A minibinder for a MafI family immunity protein

The target is a MafI family immunity protein from Actinomycetes, or possibly one domain of it. Its binding site is largely helical and mixes nonpolar side chains with charged ones.

Target sequence: MDEEIERLARLAVEYHGIGCSVAEITDLLIDKHPDLRSAPFRLSQVLRSAFGLSVHDLQYVTAWVQGEISLETLEERLQVTR

Starting binder, 63 residues: MNPDIRRFFELVEQTPDPEDKFAAGLWVKSALKDFAAGPVSEEFQREFMEEFEREVEAALAAQ

Backbone model:
């Protein structure tokens, strides 16, 4: 499991390097690994390892992934620029 | 109830910003499934909890 988190985090960093936003990267990760949609700890571990996101930001990304807030709300509340 | 989960819910109740409270509550509810379904990194859970506590304490101090 730790190796999988590291692999997914490296993939996320690669997407960021080609210009994808955190939201776009999260979508891409879930598209390839649908289990992440129902696994907020795992998703949080990946994004924390890749980008050092705060607890605040991780909670909002998770809420967005679960369909409880809009992308616009996510972008308004995220403290990380992107 | 698991004491860690009880502490998460207590912190949610103390969270002053209604939108932050909503997001935190959703995260905790979703995280309960991870606890029940299989292993979660104890180190990450502890770090998340400690940082969450600091964020709530800072928000309360700013009121």
């Amino acid at each position: 499991m730790d190796e999988e988190i590291e692999r997914l985090a490296r993939l996320a960093v690669e997407y960021h390097g080609i210009g994808c936003s955190v939201a776009e990267i999260t979508d891409l990760l879930i598209d390839k690994h649908p289990d992440l949609r129902s696994a907020p700890f795992r998703l949080s571990q990946v994004l924390r390892s890749a980008f050092g996101l705060s607890v605040h930001d991780l909670q909002y990304v998770t809420a967005w992934v679960q369909g409880e807030i809009s992308l616009e709300t996510l972008e308004e509340r995220l403290q990380v620029t992107r | 109830m698991n004491p860690d989960i009880r502490r998460f819910f207590e912190l949610v109740e103390q969270t002053p910003d209604p939108e932050d409270k909503f997001a935190a509550g959703l995260w905790v509810k979703s995280a309960l499934k991870d606890f029940a379904a299989g292993p979660v990194s104890e180190e990450f859970q502890r770090e998340f909890m400690e940082e969450f506590e600091r964020e709530v304490e800072a928000a309360l101090a700013a009121q």

The binder's second and third helices lie across target Phe41, Val55 and Tyr60, and its acidic residues pair with target Arg48 and Arg77. Every structure and outcome described here is a computed prediction rather than a measurement. Each mutant is made from the best design so far, called the reference, and is compared with it.

In the starting binder, Ala23 of the second helix rests against target Gln59 and Tyr60. The Ala23Pro mutation is predicted to be severely damaging, and no reliable complex emerges. Proline lacks a backbone amide hydrogen and probably distorts the helix where it meets the target.

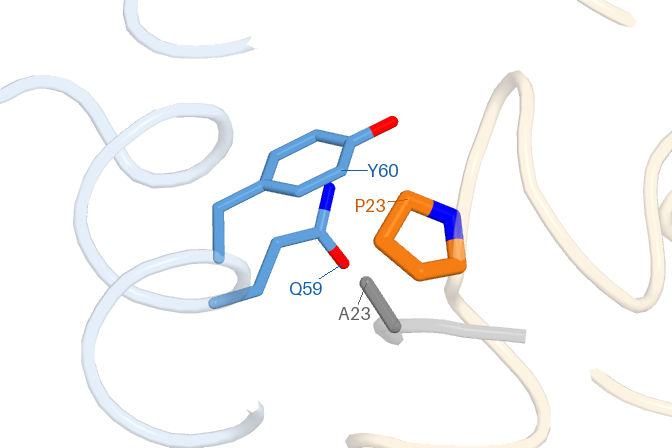
Ala23Pro beside target Gln59 and Tyr60, with the old side chain gray, the new one orange and target residues blue. Each close-up shows one of several predicted models, with close polar atoms joined by dashes; the text counts only contacts that most of the models share.

Glu51Val and Phe52Val alter two third-helix residues that touch target Val55. Glu51 also hydrogen-bonds to its backbone and forms a salt bridge with target Arg48. The mutant scores far below the reference and cannot be placed with confidence. Lost polar bonds and valine's modest helix propensity may both contribute.

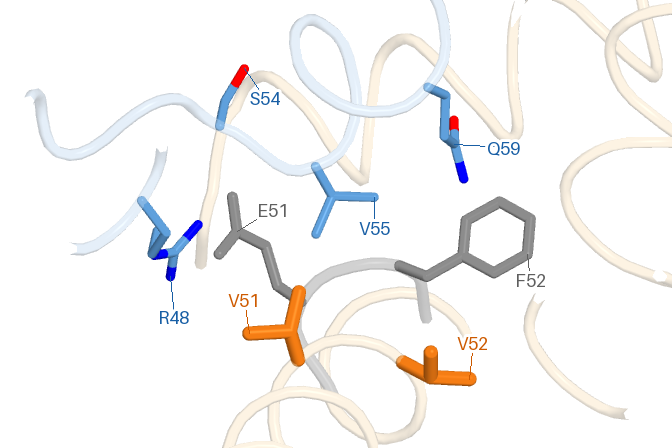
Glu51Val and Phe52Val laid onto the reference pose, with target Arg48, Ser54, Val55 and Gln59.

Ala31Arg enlarges a residue lying against target Phe41, while Glu55Trp replaces one that contacts target Val55 and bonds to the His56 backbone. Together they are expected to reduce affinity greatly. The binder adopts a different pose, in which neither new residue keeps a lasting contact. Arginine plausibly cannot fit where alanine did, although the tryptophan may share responsibility.

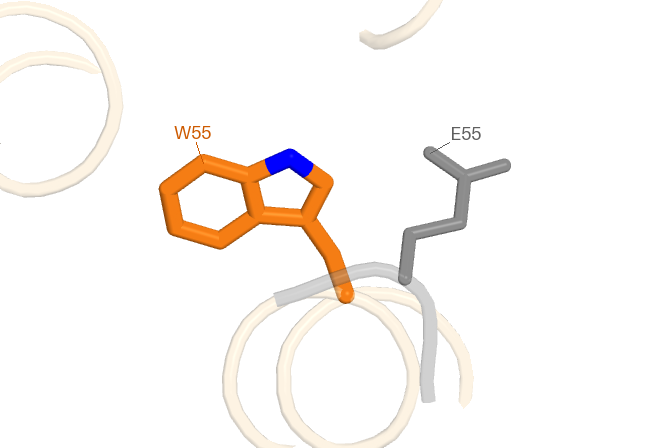
Glu55Trp, with the old binder laid onto the mutant's pose.

Phe48Met replaces a third-helix ring that leans on target Val55 and Leu58. It is predicted to be advantageous, and this mutant becomes the reference. Methionine reaches target Phe41, Arg48 and Val55, and binder Trp27 now meets Val55 too. A slimmer, flexible side chain may let the surfaces settle together more easily.

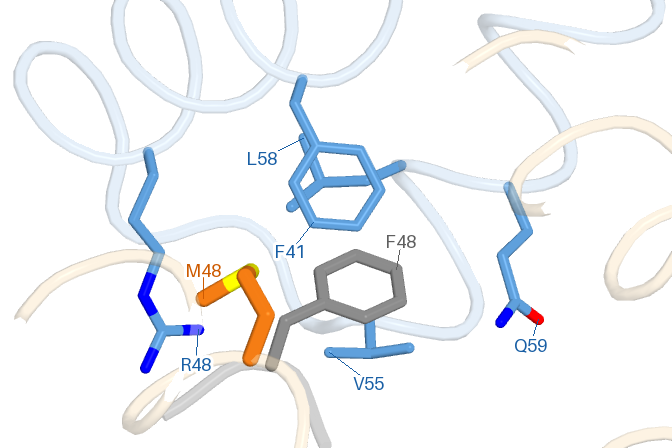
Phe48Met among target Phe41, Arg48, Val55, Leu58 and Gln59.

Trp27Gln and Phe44Gln make two aromatic positions polar. Trp27 touches target Phe41, Val55, Gln59 and Thr62 and hydrogen-bonds to Ser44, while binder Phe44 covers target Phe41, Ser44, Gln45 and Arg48. By the score the mutant is far inferior, and its placement is uncertain. Glutamine presumably cannot replace the broad nonpolar surface these rings bury together.

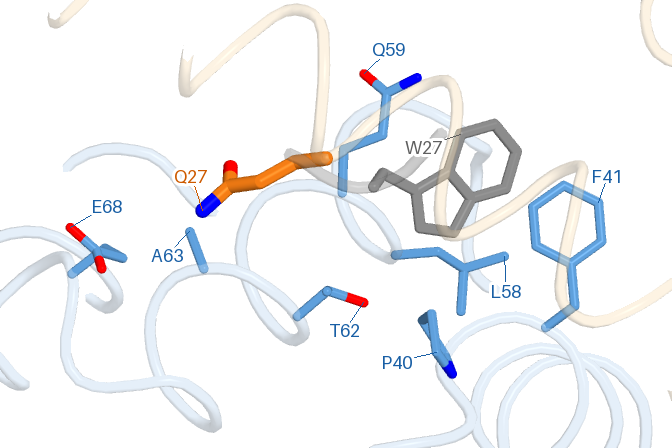
Trp27Gln laid onto the reference pose, near target Phe41, Leu58, Gln59 and Thr62.

Ser41Thr changes a binder loop residue that grazes target Gln45, and Gln45Val changes the binder's own Gln45, which lies against target Phe41. The pair is predicted to be tolerated, with no clear gain, so the reference stands. Both new side chains keep the same partners, suggesting some latitude at these positions.

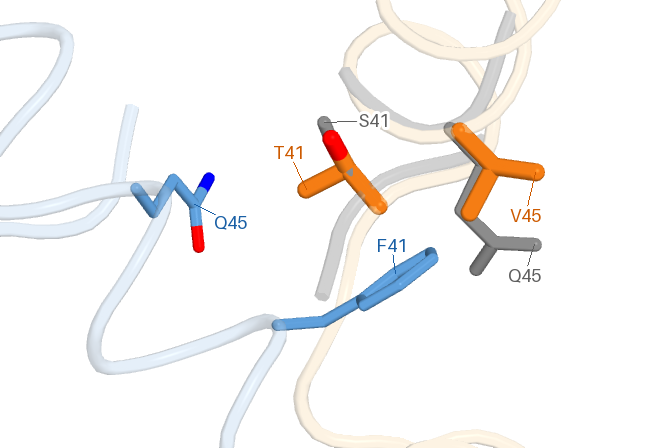
Gln45Val and Ser41Thr with target Phe41 and Gln45.

Asp17Gln neutralizes a loop residue paired with target Arg77, and Lys33Asn replaces a second-helix residue with no regular target partner. Strong destabilization of the complex is predicted, leaving no dependable pose. Loss of the salt bridge is a plausible cause, but neither mutation is tested alone.

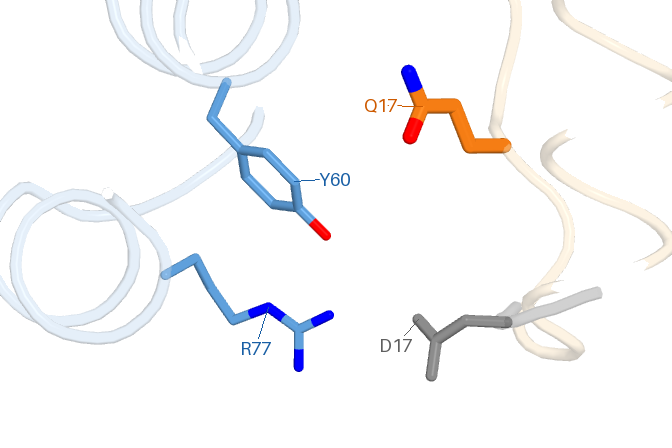
Asp17Gln laid onto the reference pose, with target Tyr60 and Arg77.

Phe8Met, in the first helix, is combined with Gln45Val. Both original residues touch target Phe41. This mutant scores above the reference, and both mutations are carried forward. Met8 makes no persistent target contact and Val45 only brushes Phe41, so the contacts do not explain the gain.

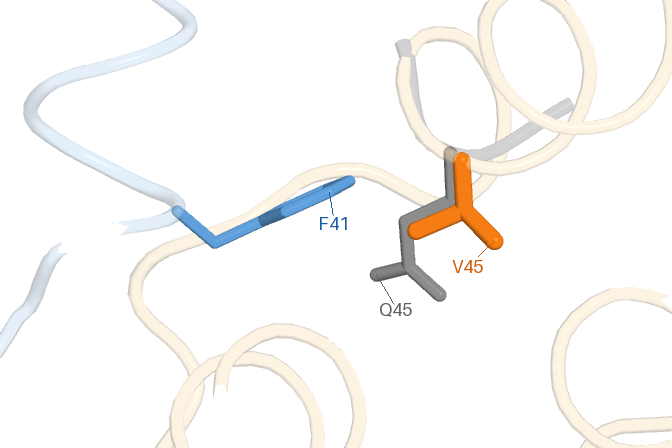
Gln45Val beside target Phe41.

Leu26Ala shortens a second-helix side chain spanning target Ala63 and Glu68, and Glu55Tyr replaces an acid bonded to the backbone of target Val55 and His56. Affinity is expected to fall, and neither is kept. Ala26 reaches only Ala63, while Tyr55 rests on His56 without those hydrogen bonds. Reduced packing at position 26 or added bulk at 55 could be responsible.

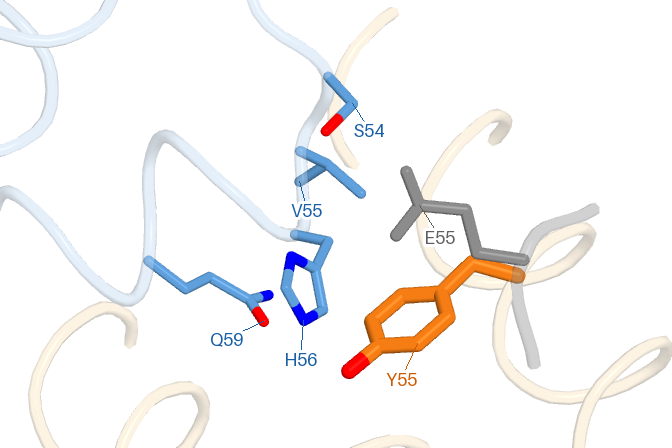
Glu55Tyr with target Ser54, Val55, His56 and Gln59.

Asp34Gln and Glu51Phe remove two binder carboxylates. Asp34 hydrogen-bonds to the backbone of target Phe41 and Arg42, and Glu51 engages target Arg48 and the Val55 backbone. The combination is predicted to be highly damaging and yields no trustworthy complex. Carboxylates suit the exposed backbone amides at the starts of helices, and these two may anchor the binder that way.

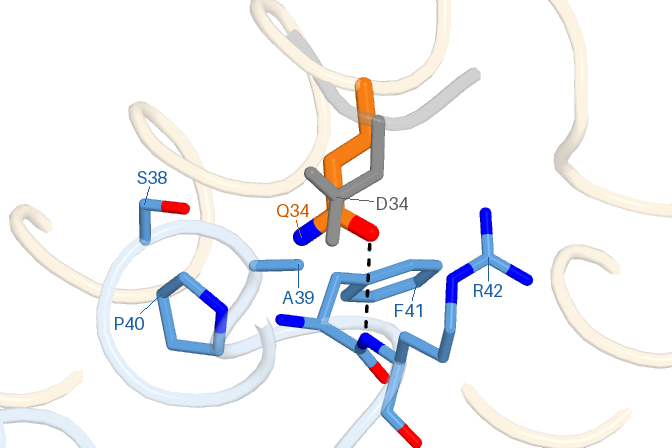
Asp34Gln laid onto the reference pose, with target Ser38 through Arg42.

Pro39Leu alters a loop residue that touches target Arg42 and bonds to it through the binder backbone. Phe52Tyr adds a hydroxyl to a ring lying on target Val55. Superior by the score, this mutant becomes the reference. Both positions retain their contacts, while binder Trp27 gains target Leu58 and binder Val40 gains target Arg42. A loop freed from proline's constraint may seat better, though the mutations are not separated here.

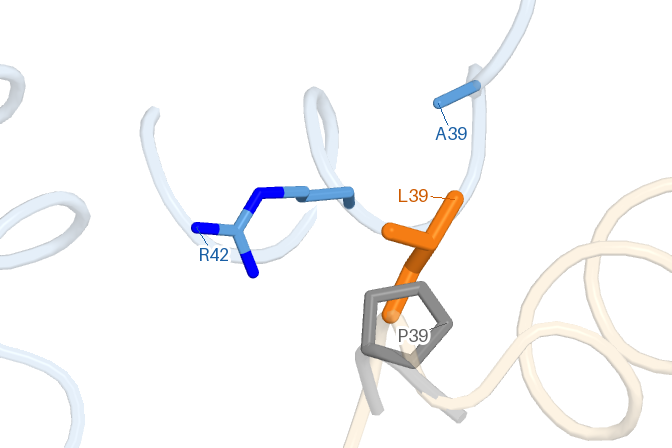
Pro39Leu beside target Ala39 and Arg42.

Asp20Ser and Phe22Ala trim the start of the second helix, where Asp20 bonds to target Tyr60 and Arg77 and Phe22 touches target Glu68. The mutant scores level with the reference and is not adopted. Ser20 keeps a hydrogen bond to Tyr60, but the salt bridge and the Glu68 contact disappear. Binder Asp17 and Glu19 may suffice to hold Arg77.

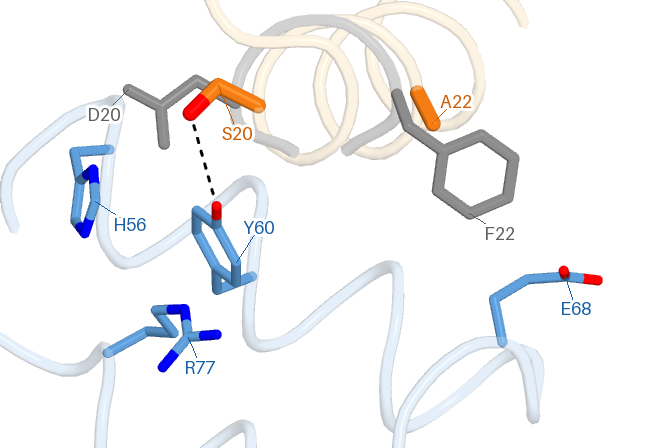
Asp20Ser and Phe22Ala with target His56, Tyr60, Glu68 and Arg77.

Phe22Ala is next paired with Tyr52Phe, changing the rings that meet target Glu68 and Val55, respectively. Little change in affinity is expected, and the reference stays. Ala22 loses touch with the target, whereas Phe52 still covers Val55. The hydroxyl appears dispensable, which tentatively points to Pro39Leu for the earlier gain.

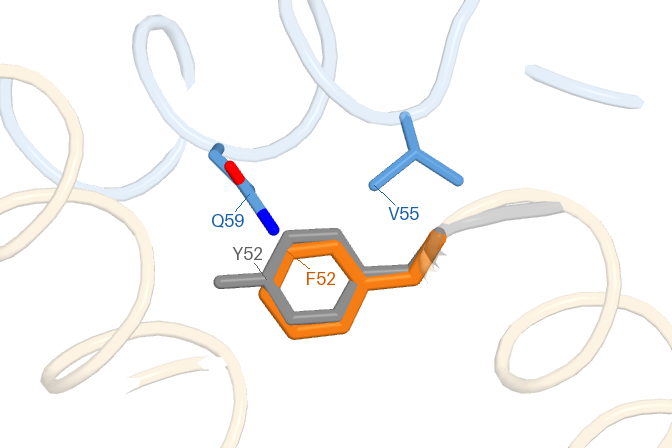
Tyr52Phe with target Val55 and Gln59.

Glu19Ala and Glu47Leu replace helical residues that form salt bridges with target Arg77 and Arg48, respectively. They are predicted to be tolerated, without displacing the reference. Ala19 preserves a backbone hydrogen bond to target Tyr60, and Leu47 finds no lasting partner. Other binder acids probably satisfy both arginines.

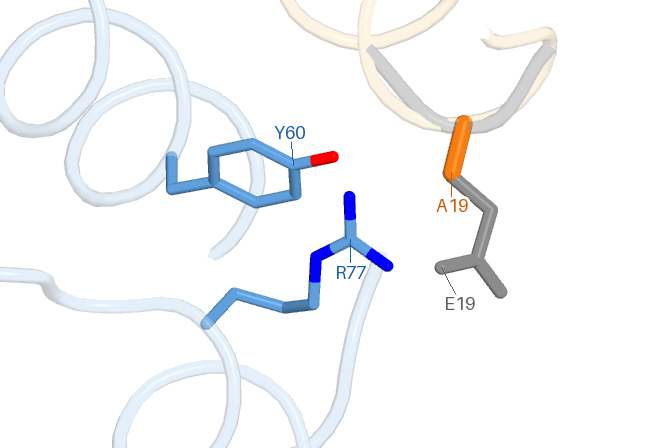
Glu19Ala with target Tyr60 and Arg77.

Asp20Tyr replaces the acid bonded to target Tyr60 and Arg77, and Glu55Ser the one bonded to the target's Val55 and His56 backbone. The score is about the same, so the reference is retained. Tyr20 leans on target His56 and hydrogen-bonds to Gln59, while Ser55 falls out of contact. Either the new interactions offset the losses or the old ones contribute little.

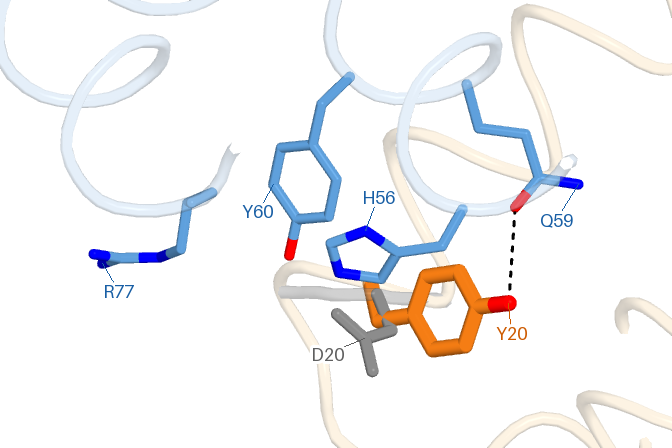
Asp20Tyr among target His56, Gln59, Tyr60 and Arg77.

Val28Thr changes a second-helix residue with no sustained target contact, and Met48Ala shortens one now touching target Phe41 and Arg48. The predicted stability of the complex is essentially unchanged, and neither is kept. Ala48 still meets Phe41. This suggests that Phe48Met helps more by removing the ring than by supplying methionine.

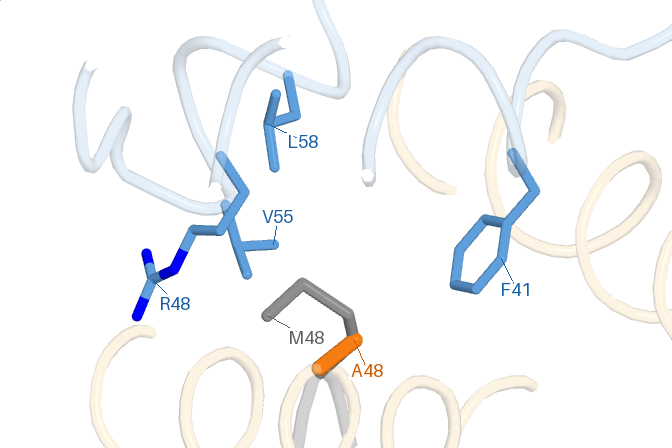
Met48Ala with target Phe41, Arg48, Val55 and Leu58.

The best design overall carries Phe8Met, Pro39Leu, Gln45Val, Phe48Met and Phe52Tyr. It scores far above the starting binder, and its interface is predicted with confidence.

Final sequence: MNPDIRRMFELVEQTPDPEDKFAAGLWVKSALKDFAAGLVSEEFVREMMEEYEREVEAALAAQ

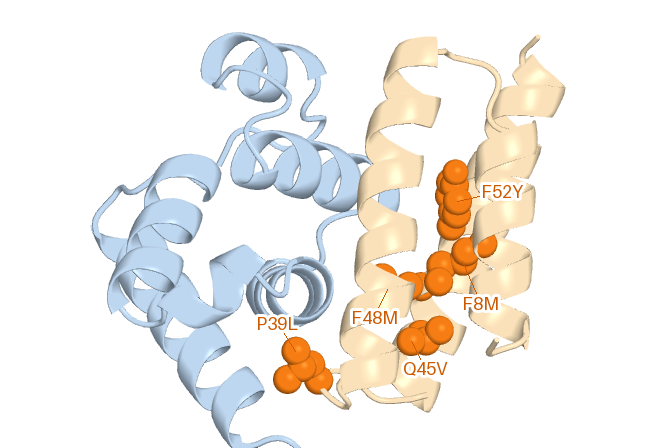
The final complex, with the target pale blue, the binder pale orange and side chains that differ from the start as orange spheres.

The predictions favor a nonpolar center over target Phe41 and Val55, built from binder Trp27 and Phe44, an aromatic ring at 52, and methionine or alanine rather than phenylalanine at 48. They also favor alanine at binder positions 23 and 31 and leucine at 26 and 39. Around this center they prefer acids: Asp17 facing target Arg77, Asp34 at the backbone of target Phe41 and Arg42, and Glu51 between target Arg48 and Val55. Most of these assignments rest on paired mutations and are individually tentative.

Binder positions 19, 20, 22 and 47 appear permissive, and 55 accepts serine alongside Tyr20. The predictions argue against proline at 23, polar replacements for the central aromatic pair and removal of the anchoring acids, and they suggest caution with bulky side chains at 31 and 55.